The starting design is a nanobody that sits against the β-strands of bacterial small ribosomal subunit protein bS6, with CDR2 and CDR3 making most of the contact.

Target sequence: MPLYETMLIARQDLSPAQVDELAAGYAKIITDGDGTVLKTDNWGLKTLGYRIQKNKKGHYVLFNFDTQSPALLEMERLMRLSEDVLRYISVKVDAFAVEEEEPETTDEKKEAA

Starting nanobody: QVQLVESGGSLVQPGGSLRLSCAASGRTSSLQTTGWFRQAPGKEREFVAAIILAFEDTNYADSAKGRFTLSRDNTKNTVYLQMNSLKPDDTAVYYCAAVARLTLSANPNAYTYWGQGTQVTVSS

In silico complex, binder last:
């Protein structure tokens, strides 16, 4: 059960709503491929470490996926073709001993509810 | 299987500059982020800065912004922290941290690997 982390940098000119829609579209590719989106974390508009295609800033979105590589590769293929995506990277993450529970519900705290 | 070794800590005068190094060895190809933290005596560990290695995107604590700069030497698996305009409040043990995750988190718990620290002392 491979885990991946993908960072997407979208062009500066997109509105926050457009960035959310873009991110949801890529997340859907993963779920359509029977993967799970564990997290979508929009970091907002940030200054790039270096300029990409004359952009000085970009919208950063971080995804955590639980998915097989074919779905990930298809998502990346579409990111590479997109005019809205300046850069992306996916990294394989080591397996976790966590079942995607609530935050702060690790080995000590339980929800007694 | 990743080892981090900090170096470059020393005694400097207020207003001075110092460059810290964090050299990574072992299975470093999985590392995505290197961060710097510091801990003054009797205080809690405090975030200083982080860099995502592939993109060189950075996050700086407010106390470091404008004075400290992260950079990397790809060929040596080394990240540098250039510290300028040093103040007595910068006195601390500086720790290098790294993780196989794309993060600029200020939370120490986001980092898997830690060095043993290098002492920086800013004193007149």
């Amino acid at each position: 059960m491979p885990l991946y982390e993908t960072m997407l940098i979208a062009r500066q000119d997109l509105s926050p709503a457009q960035v959310d829609e873009l991110a949801a579209g890529y997340a859907k590719i993963i779920t359509d491929g029977d993967g799970t989106v564990l997290k979508t974390d929009n970091w907002g508009l940030k200054t790039l470490g270096y300029r990409i295609q004359k952009n000085k800033k970009g919208h950063y979105v971080l995804f955590n996926f639980d998915t097989q590589s074919p779905a990930l590769l298809e998502m990346e293929r579409l990111m590479r073709l997109s005019e809205d995506v300046l850069r992306y990277i996916s990294v394989k993450v080591d397996a976790f001993a966590v079942e995607e529970e609530e935050p702060e519900t690790t080995d000590e705290k339980k929800e007694a509810a | 299987q990743v080892q981090l070794v900090e170096s470059g800590g020393s005694l400097v005068q207020p207003g001075g500059s110092l460059r810290l190094s964090c050299a990574a060895s072992g299975r470093t190809s999985s590392l995505q982020t290197t961060g710097w933290f510091r801990q003054a005596p009797g205080k809690e560990r405090e975030f200083v800065a982080a860099i995502i290695l592939a993109f060189e995107d950075t996050n700086y604590a407010d106390s470091a912004k404008g004075r400290f700069t992260l950079s990397r030497d790809n060929t040596k698996n080394t990240v540098y922290l250039q510290m300028n305009s040093l103040k007595p409040d910068d006195t601390a043990v500086y720790y290098c941290a790294a993780v196989a995750r794309l993060t600029l988190s200020a939370n120490p718990n986001a980092y898997t690997y830690w060095g043993q620290g290098t002492q920086v002392t800013v004193s007149s």

All structures and binding outcomes here come from computation, not measurement. Numbering is sequential along each chain, with no antibody scheme applied.

In CDR2, Phe55 rests on the target's Met7, Ile9, Arg87, Tyr88 and Ile89, while Asp57 hydrogen-bonds to the target's Tyr60 and Gly49 backbone. In CDR3, Arg101 and Leu102 engage the target's Glu5 and the hydrophobic residues around it. The binder's Ile52 and Leu104 both touch target Trp43, and Gln32 in CDR1 leans on target Val91.

## Candidate 1: Leu104 to Gly

Swapping the binder's Leu104 to Gly is predicted to be tolerated, with the ranking about level. Contact with target Trp43 nearly vanishes, while binder Asp57 gains a salt bridge to target Lys46. Either the leucine contributes little or the new bridge compensates. The starting design remains the current lead.

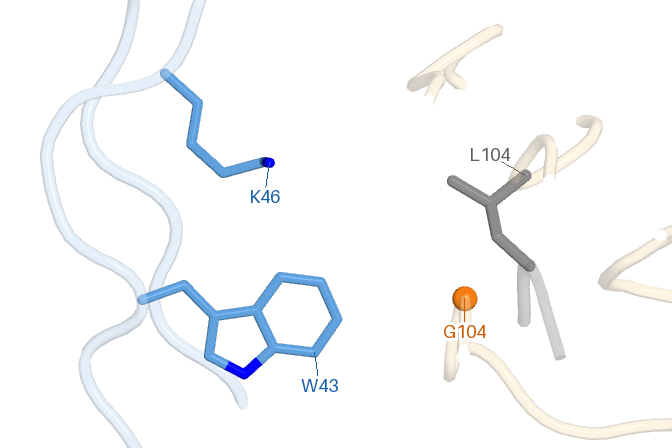
Leu104 to Gly beside target Trp43 and Lys46, with the old side chain gray, the new one orange and target residues blue. The close-ups each come from a single predicted structure, whose polar contacts are dashed; the discussion ignores those that don't recur across predictions.

## Candidate 2: Leu102 to Tyr

Leu102 to Tyr ranks worse than the current lead. The leucine lies against target Glu5, Leu62, Ile89 and Val91, and its backbone hydrogen-bonds to that glutamate. The tyrosine variant cannot be placed reliably, but its hydroxyl may be a poor fit for this largely nonpolar patch.

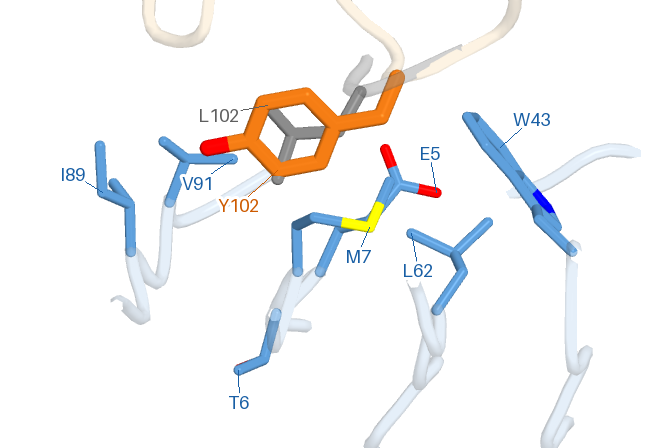
Leu102 to Tyr among target Glu5, Met7, Leu62, Ile89 and Val91.

## Candidate 3: Gln32 to Met

Changing Gln32 to Met in CDR1 gives a poorer predicted binder. Glutamine touches target Val91, so a more hydrophobic side chain looks reasonable on paper. No dependable structure emerges, and the original contact does not explain the loss.

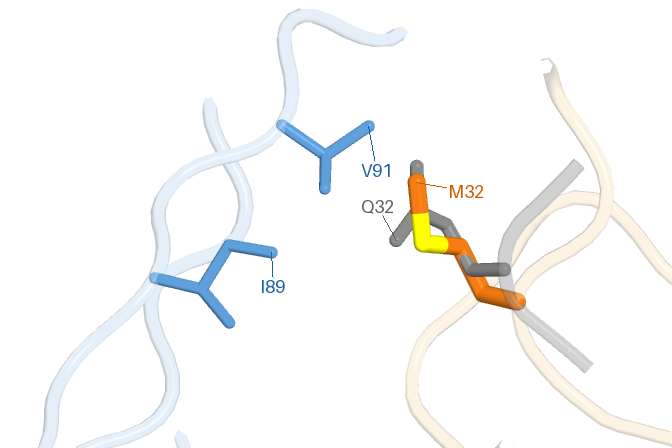
Gln32 to Met near target Ile89 and Val91.

## Candidate 4: Arg101 to Leu

With Arg101 to Leu, the design scores about the same, and the swap is not kept. Arginine forms a salt bridge with target Glu5 and lies along target Val93 and Phe96. Leucine gives up the charge but still touches all three and reaches target Ala97, suggesting that nonpolar contact can stand in for the bridge.

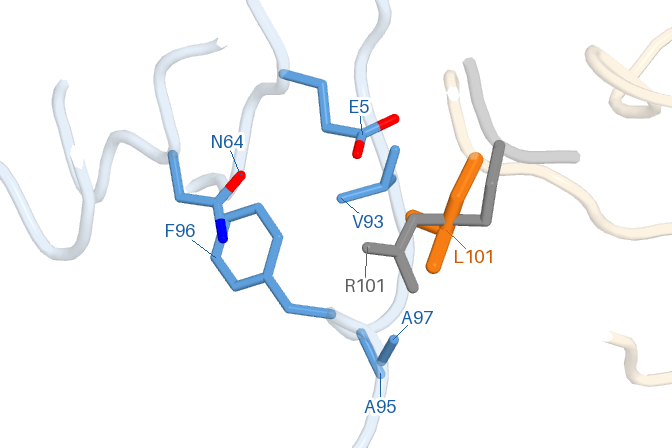
Arg101 to Leu with target Glu5, Val93, Phe96 and Ala97.

## Candidate 5: Ile52 to Tyr, Leu104 to Ile

Together, Ile52 to Tyr and Leu104 to Ile are predicted to be damaging. Both original residues meet target Trp43, and the new arrangement is uncertain. A bulky ring or altered branching could disturb the fit around that tryptophan, but neither swap can be singled out.

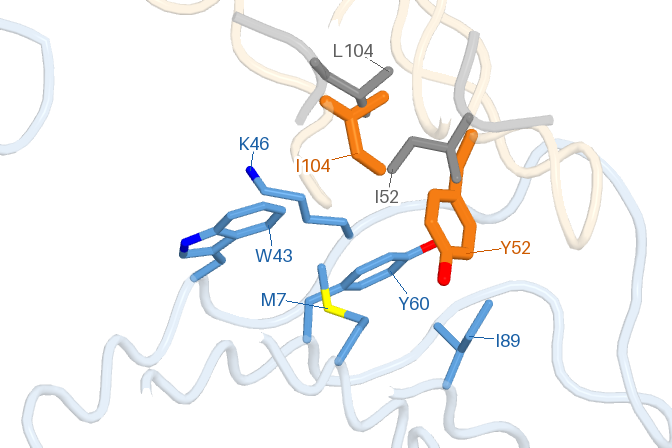
Ile52 to Tyr and Leu104 to Ile around target Trp43, Lys46 and Tyr60.

## Candidate 6: Arg101 to Ser

Arg101 to Ser scores below the current lead. There is no trustworthy pose to inspect. Since leucine manages without the salt bridge, the likelier problem is that serine offers too little nonpolar surface to the area around target Val93.

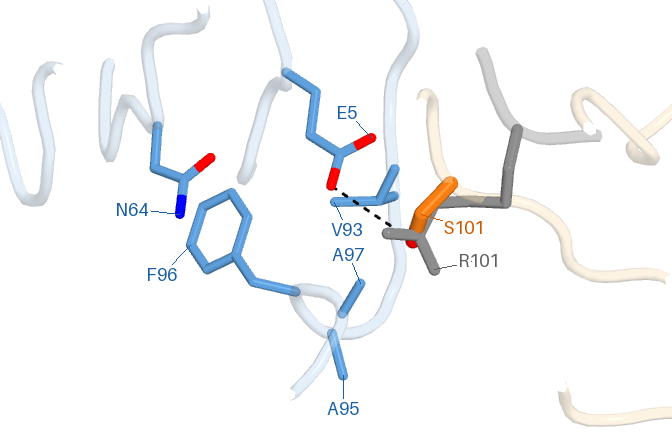
Arg101 to Ser beside target Glu5, Val93 and Phe96.

## Candidate 7: Leu102 to Glu

The modelled interface deteriorates sharply on swapping Leu102 to Glu. The variant's placement is unresolved, but in the original geometry a carboxylate would sit among target Leu62, Ile89 and Val91. It would probably pay for shedding water and also be repelled by target Glu5.

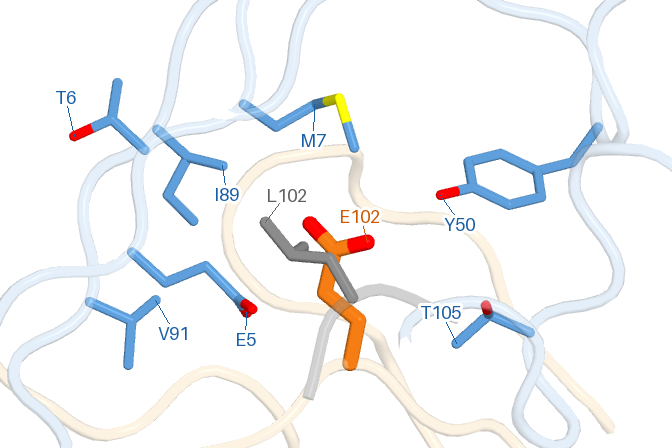
Leu102 to Glu near target Glu5, Met7, Ile89 and Val91.

## Candidate 8: Arg101 to Thr

Arg101 to Thr is predicted to be tolerated, with no gain to displace the current lead. Threonine keeps contact with target Glu5 and Val93, loses the salt bridge, and trades target Phe96 for Ala97. Its extra methyl group may supply the modest packing that serine lacks.

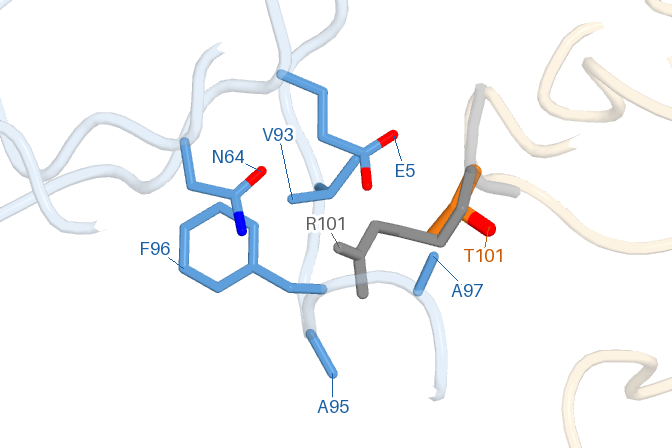
Arg101 to Thr with target Glu5, Val93, Phe96 and Ala97.

## Candidate 9: Phe55 to Tyr

The design ranks worse after swapping Phe55 to Tyr. Phenylalanine covers the target patch that includes Met7, Ile9 and Ile89. Without a reliable structure for the variant, one can only infer that the added hydroxyl lacks room or a hydrogen-bond partner.

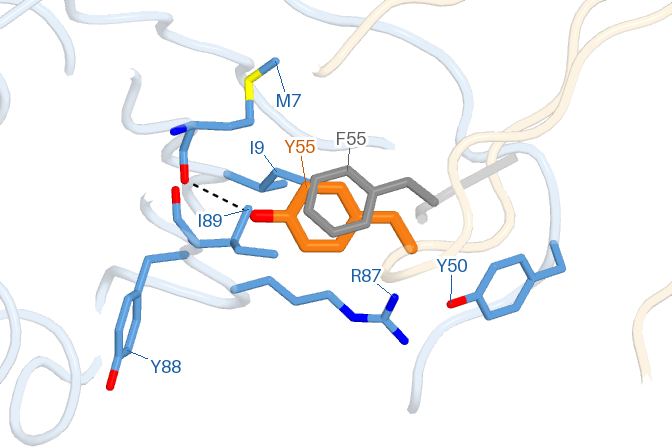
Phe55 to Tyr against target Met7, Ile9, Arg87 and Ile89.

## Candidate 10: Phe55 to Asn

Phe55 to Asn makes a poorer predicted binder. Where the asparagine would settle is unclear. A small polar amide presumably cannot replace the broad ring face that covers the target's Met7, Ile9 and Ile89.

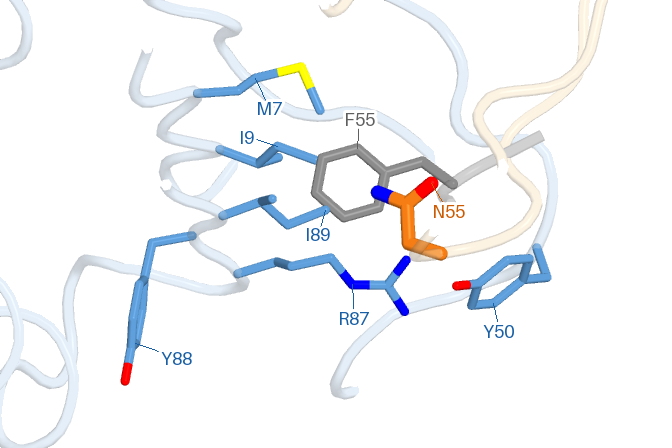
Phe55 to Asn with target Met7, Ile9, Arg87 and Ile89.

## Candidate 11: Leu102 to Phe

Leu102 to Phe scores above the starting design and becomes the current lead. The backbone hydrogen bond to target Glu5 survives, and the ring keeps leucine's packing partners while extending to target Met7. Elsewhere, binder Asp57 exchanges its hydrogen bond to target Tyr60 for a salt bridge to target Lys46, and binder Leu104 loses touch with target Trp43.

Fuller coverage of the hydrophobic patch probably explains the gain. It also suggests that tyrosine's trouble at this position lies in the hydroxyl, since the ring itself fits.

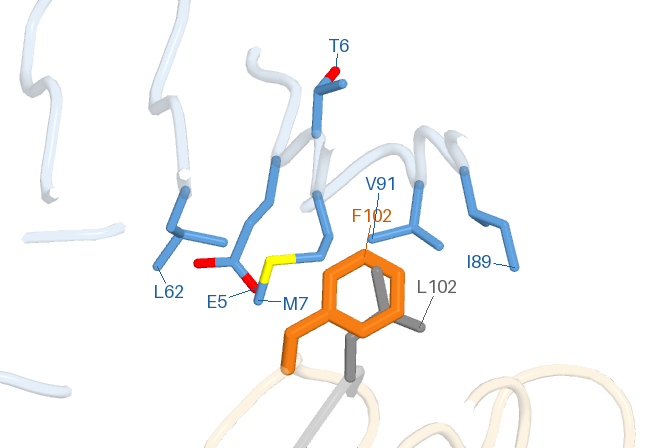
Leu102 to Phe among target Glu5, Met7, Leu62, Ile89 and Val91.

## Candidate 12: Phe102 to Lys

Swapping Phe102 to Lys is predicted to be severely damaging. Lysine might seem a natural partner for target Glu5, yet no convincing pose results. Both charges fare very badly here, which suggests that the nonpolar surroundings matter more than a possible ion pair.

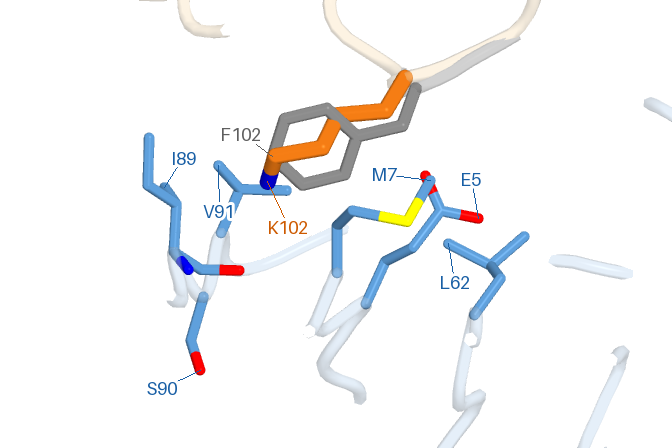
Phe102 to Lys, laid onto the earlier design's pose, with target Glu5, Met7, Leu62, Ile89 and Val91.

## Candidate 13: Ile52 to Leu, Leu104 to Glu

When Ile52 to Leu is combined with Leu104 to Glu, the modelled interface improves, and both swaps join Phe102 in the current lead. Leu52 touches target Trp43 just as isoleucine does. Position 104 goes from having no consistent contact to lying against that tryptophan and forming a salt bridge with target Lys46. The bridge is an attractive explanation, though this candidate cannot separate the two swaps.

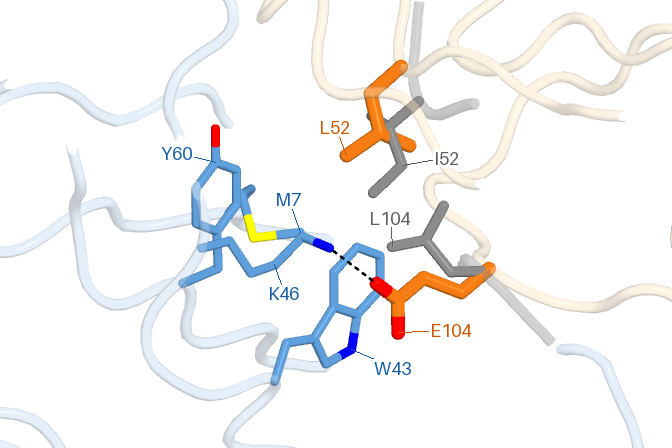
Ile52 to Leu and Leu104 to Glu beside target Trp43, Lys46 and Tyr60.

## Candidate 14: Asp57 to Tyr

Asp57 to Tyr yields a better predicted binder and is carried forward into the current lead. Aspartate pairs with target Lys46 and touches target Tyr60. Tyrosine drops the salt bridge but rests against both residues and target Trp43 as well. With binder Glu104 already pairing with the lysine, an aromatic surface may be worth more than a second negative charge.

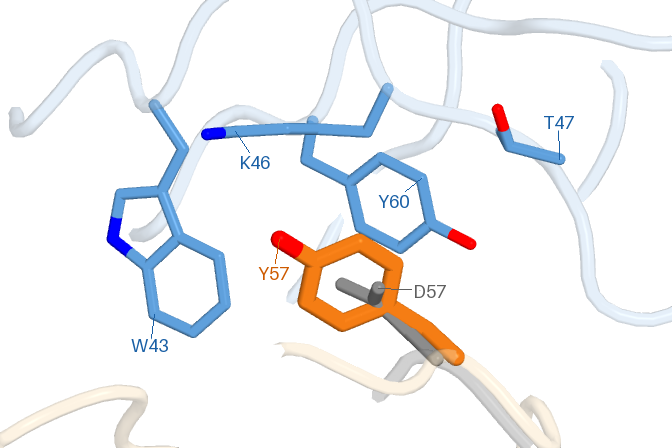
Asp57 to Tyr among target Trp43, Lys46, Thr47 and Tyr60.

## Candidate 15: Glu104 to Tyr

Glu104 to Tyr ranks far worse than the current lead. Tyrosine still meets target Trp43, but the salt bridge to target Lys46 disappears and the nanobody shifts on the target. Lost charge pairing and added bulk may both contribute.

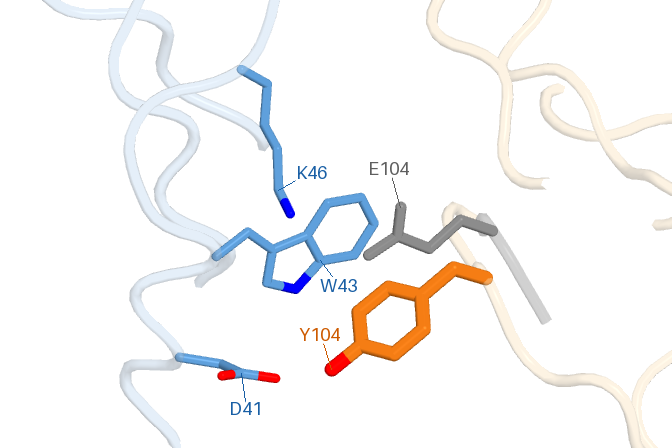
Glu104 to Tyr near target Asp41, Trp43 and Lys46.

## Candidate 16: Phe55 to Trp

With Phe55 to Trp, the design scores far below the current lead. The larger ring stays on the same patch but touches target Tyr88 in place of Tyr60. Binder Ala54 loses its backbone hydrogen bond to target Arg87, and binder Phe102 comes away from target Val91.

A new salt bridge between binder Arg101 and target Glu100 evidently does not compensate. The indole seems too large to fit without disturbing other contacts.

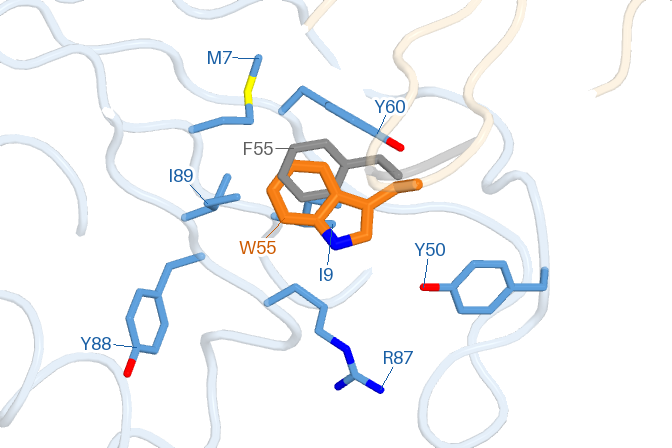
Phe55 to Trp with target Met7, Ile9, Tyr60, Arg87, Tyr88 and Ile89.

## Candidate 17: Leu31 to Ile, Glu104 to Leu

Pairing Leu31 to Ile with Glu104 to Leu is predicted to be damaging. Position 31 in CDR1 makes no lasting target contact with either side chain. Leu104 retains contact with target Trp43 but cannot form the bridge to target Lys46, while binder Ala54 gains a backbone hydrogen bond to target Tyr50. The missing bridge is the likeliest cause, although an indirect effect of Ile31 remains possible.

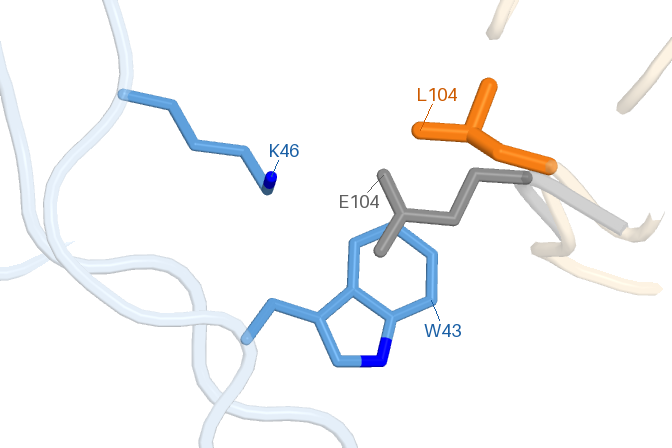
Glu104 to Leu beside target Trp43 and Lys46.

## The resulting design

The best design overall is candidate 14, which carries Ile52 to Leu, Asp57 to Tyr, Leu102 to Phe and Leu104 to Glu. It ranks far better than the start, and its interface is predicted with moderate confidence.

Final nanobody: QVQLVESGGSLVQPGGSLRLSCAASGRTSSLQTTGWFRQAPGKEREFVAAILLAFEYTNYADSAKGRFTLSRDNTKNTVYLQMNSLKPDDTAVYYCAAVARFTESANPNAYTYWGQGTQVTVSS

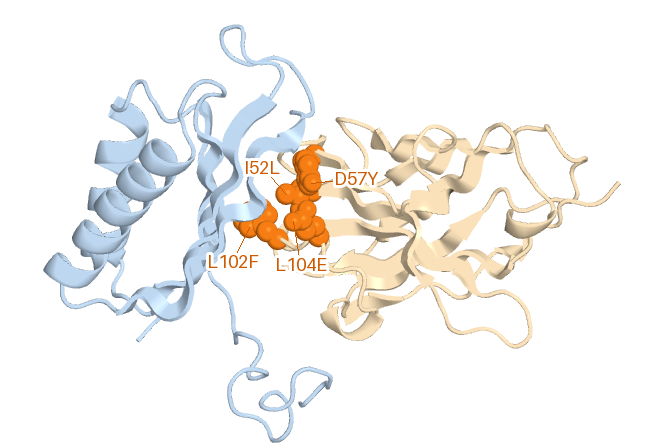
The whole final complex, with the target pale blue, the binder pale orange and side chains that differ from the start as orange spheres.

The predictions favor phenylalanine at binder positions 55 and 102, covering the target's hydrophobic strand surface of Met7, Ile9, Leu62, Ile89 and Val91. Backbone hydrogen bonds accompany these rings, from binder Ala54 to target Arg87 and from binder Phe102 to target Glu5. Around the target's Trp43, Lys46 and Tyr60, the favored binder combination is an aliphatic residue at 52, tyrosine at 57 and glutamate at 104 to pair with the lysine. Binder position 101 is more permissive, with arginine, leucine and threonine about equal in the starting design.

On the binder, the predictions argue against charge at 102, a ring hydroxyl at 55 or 102, and either a small polar residue or tryptophan at 55. They also disfavor serine at 101, methionine in place of Gln32 and, with Tyr57 present, giving up the negative charge at 104.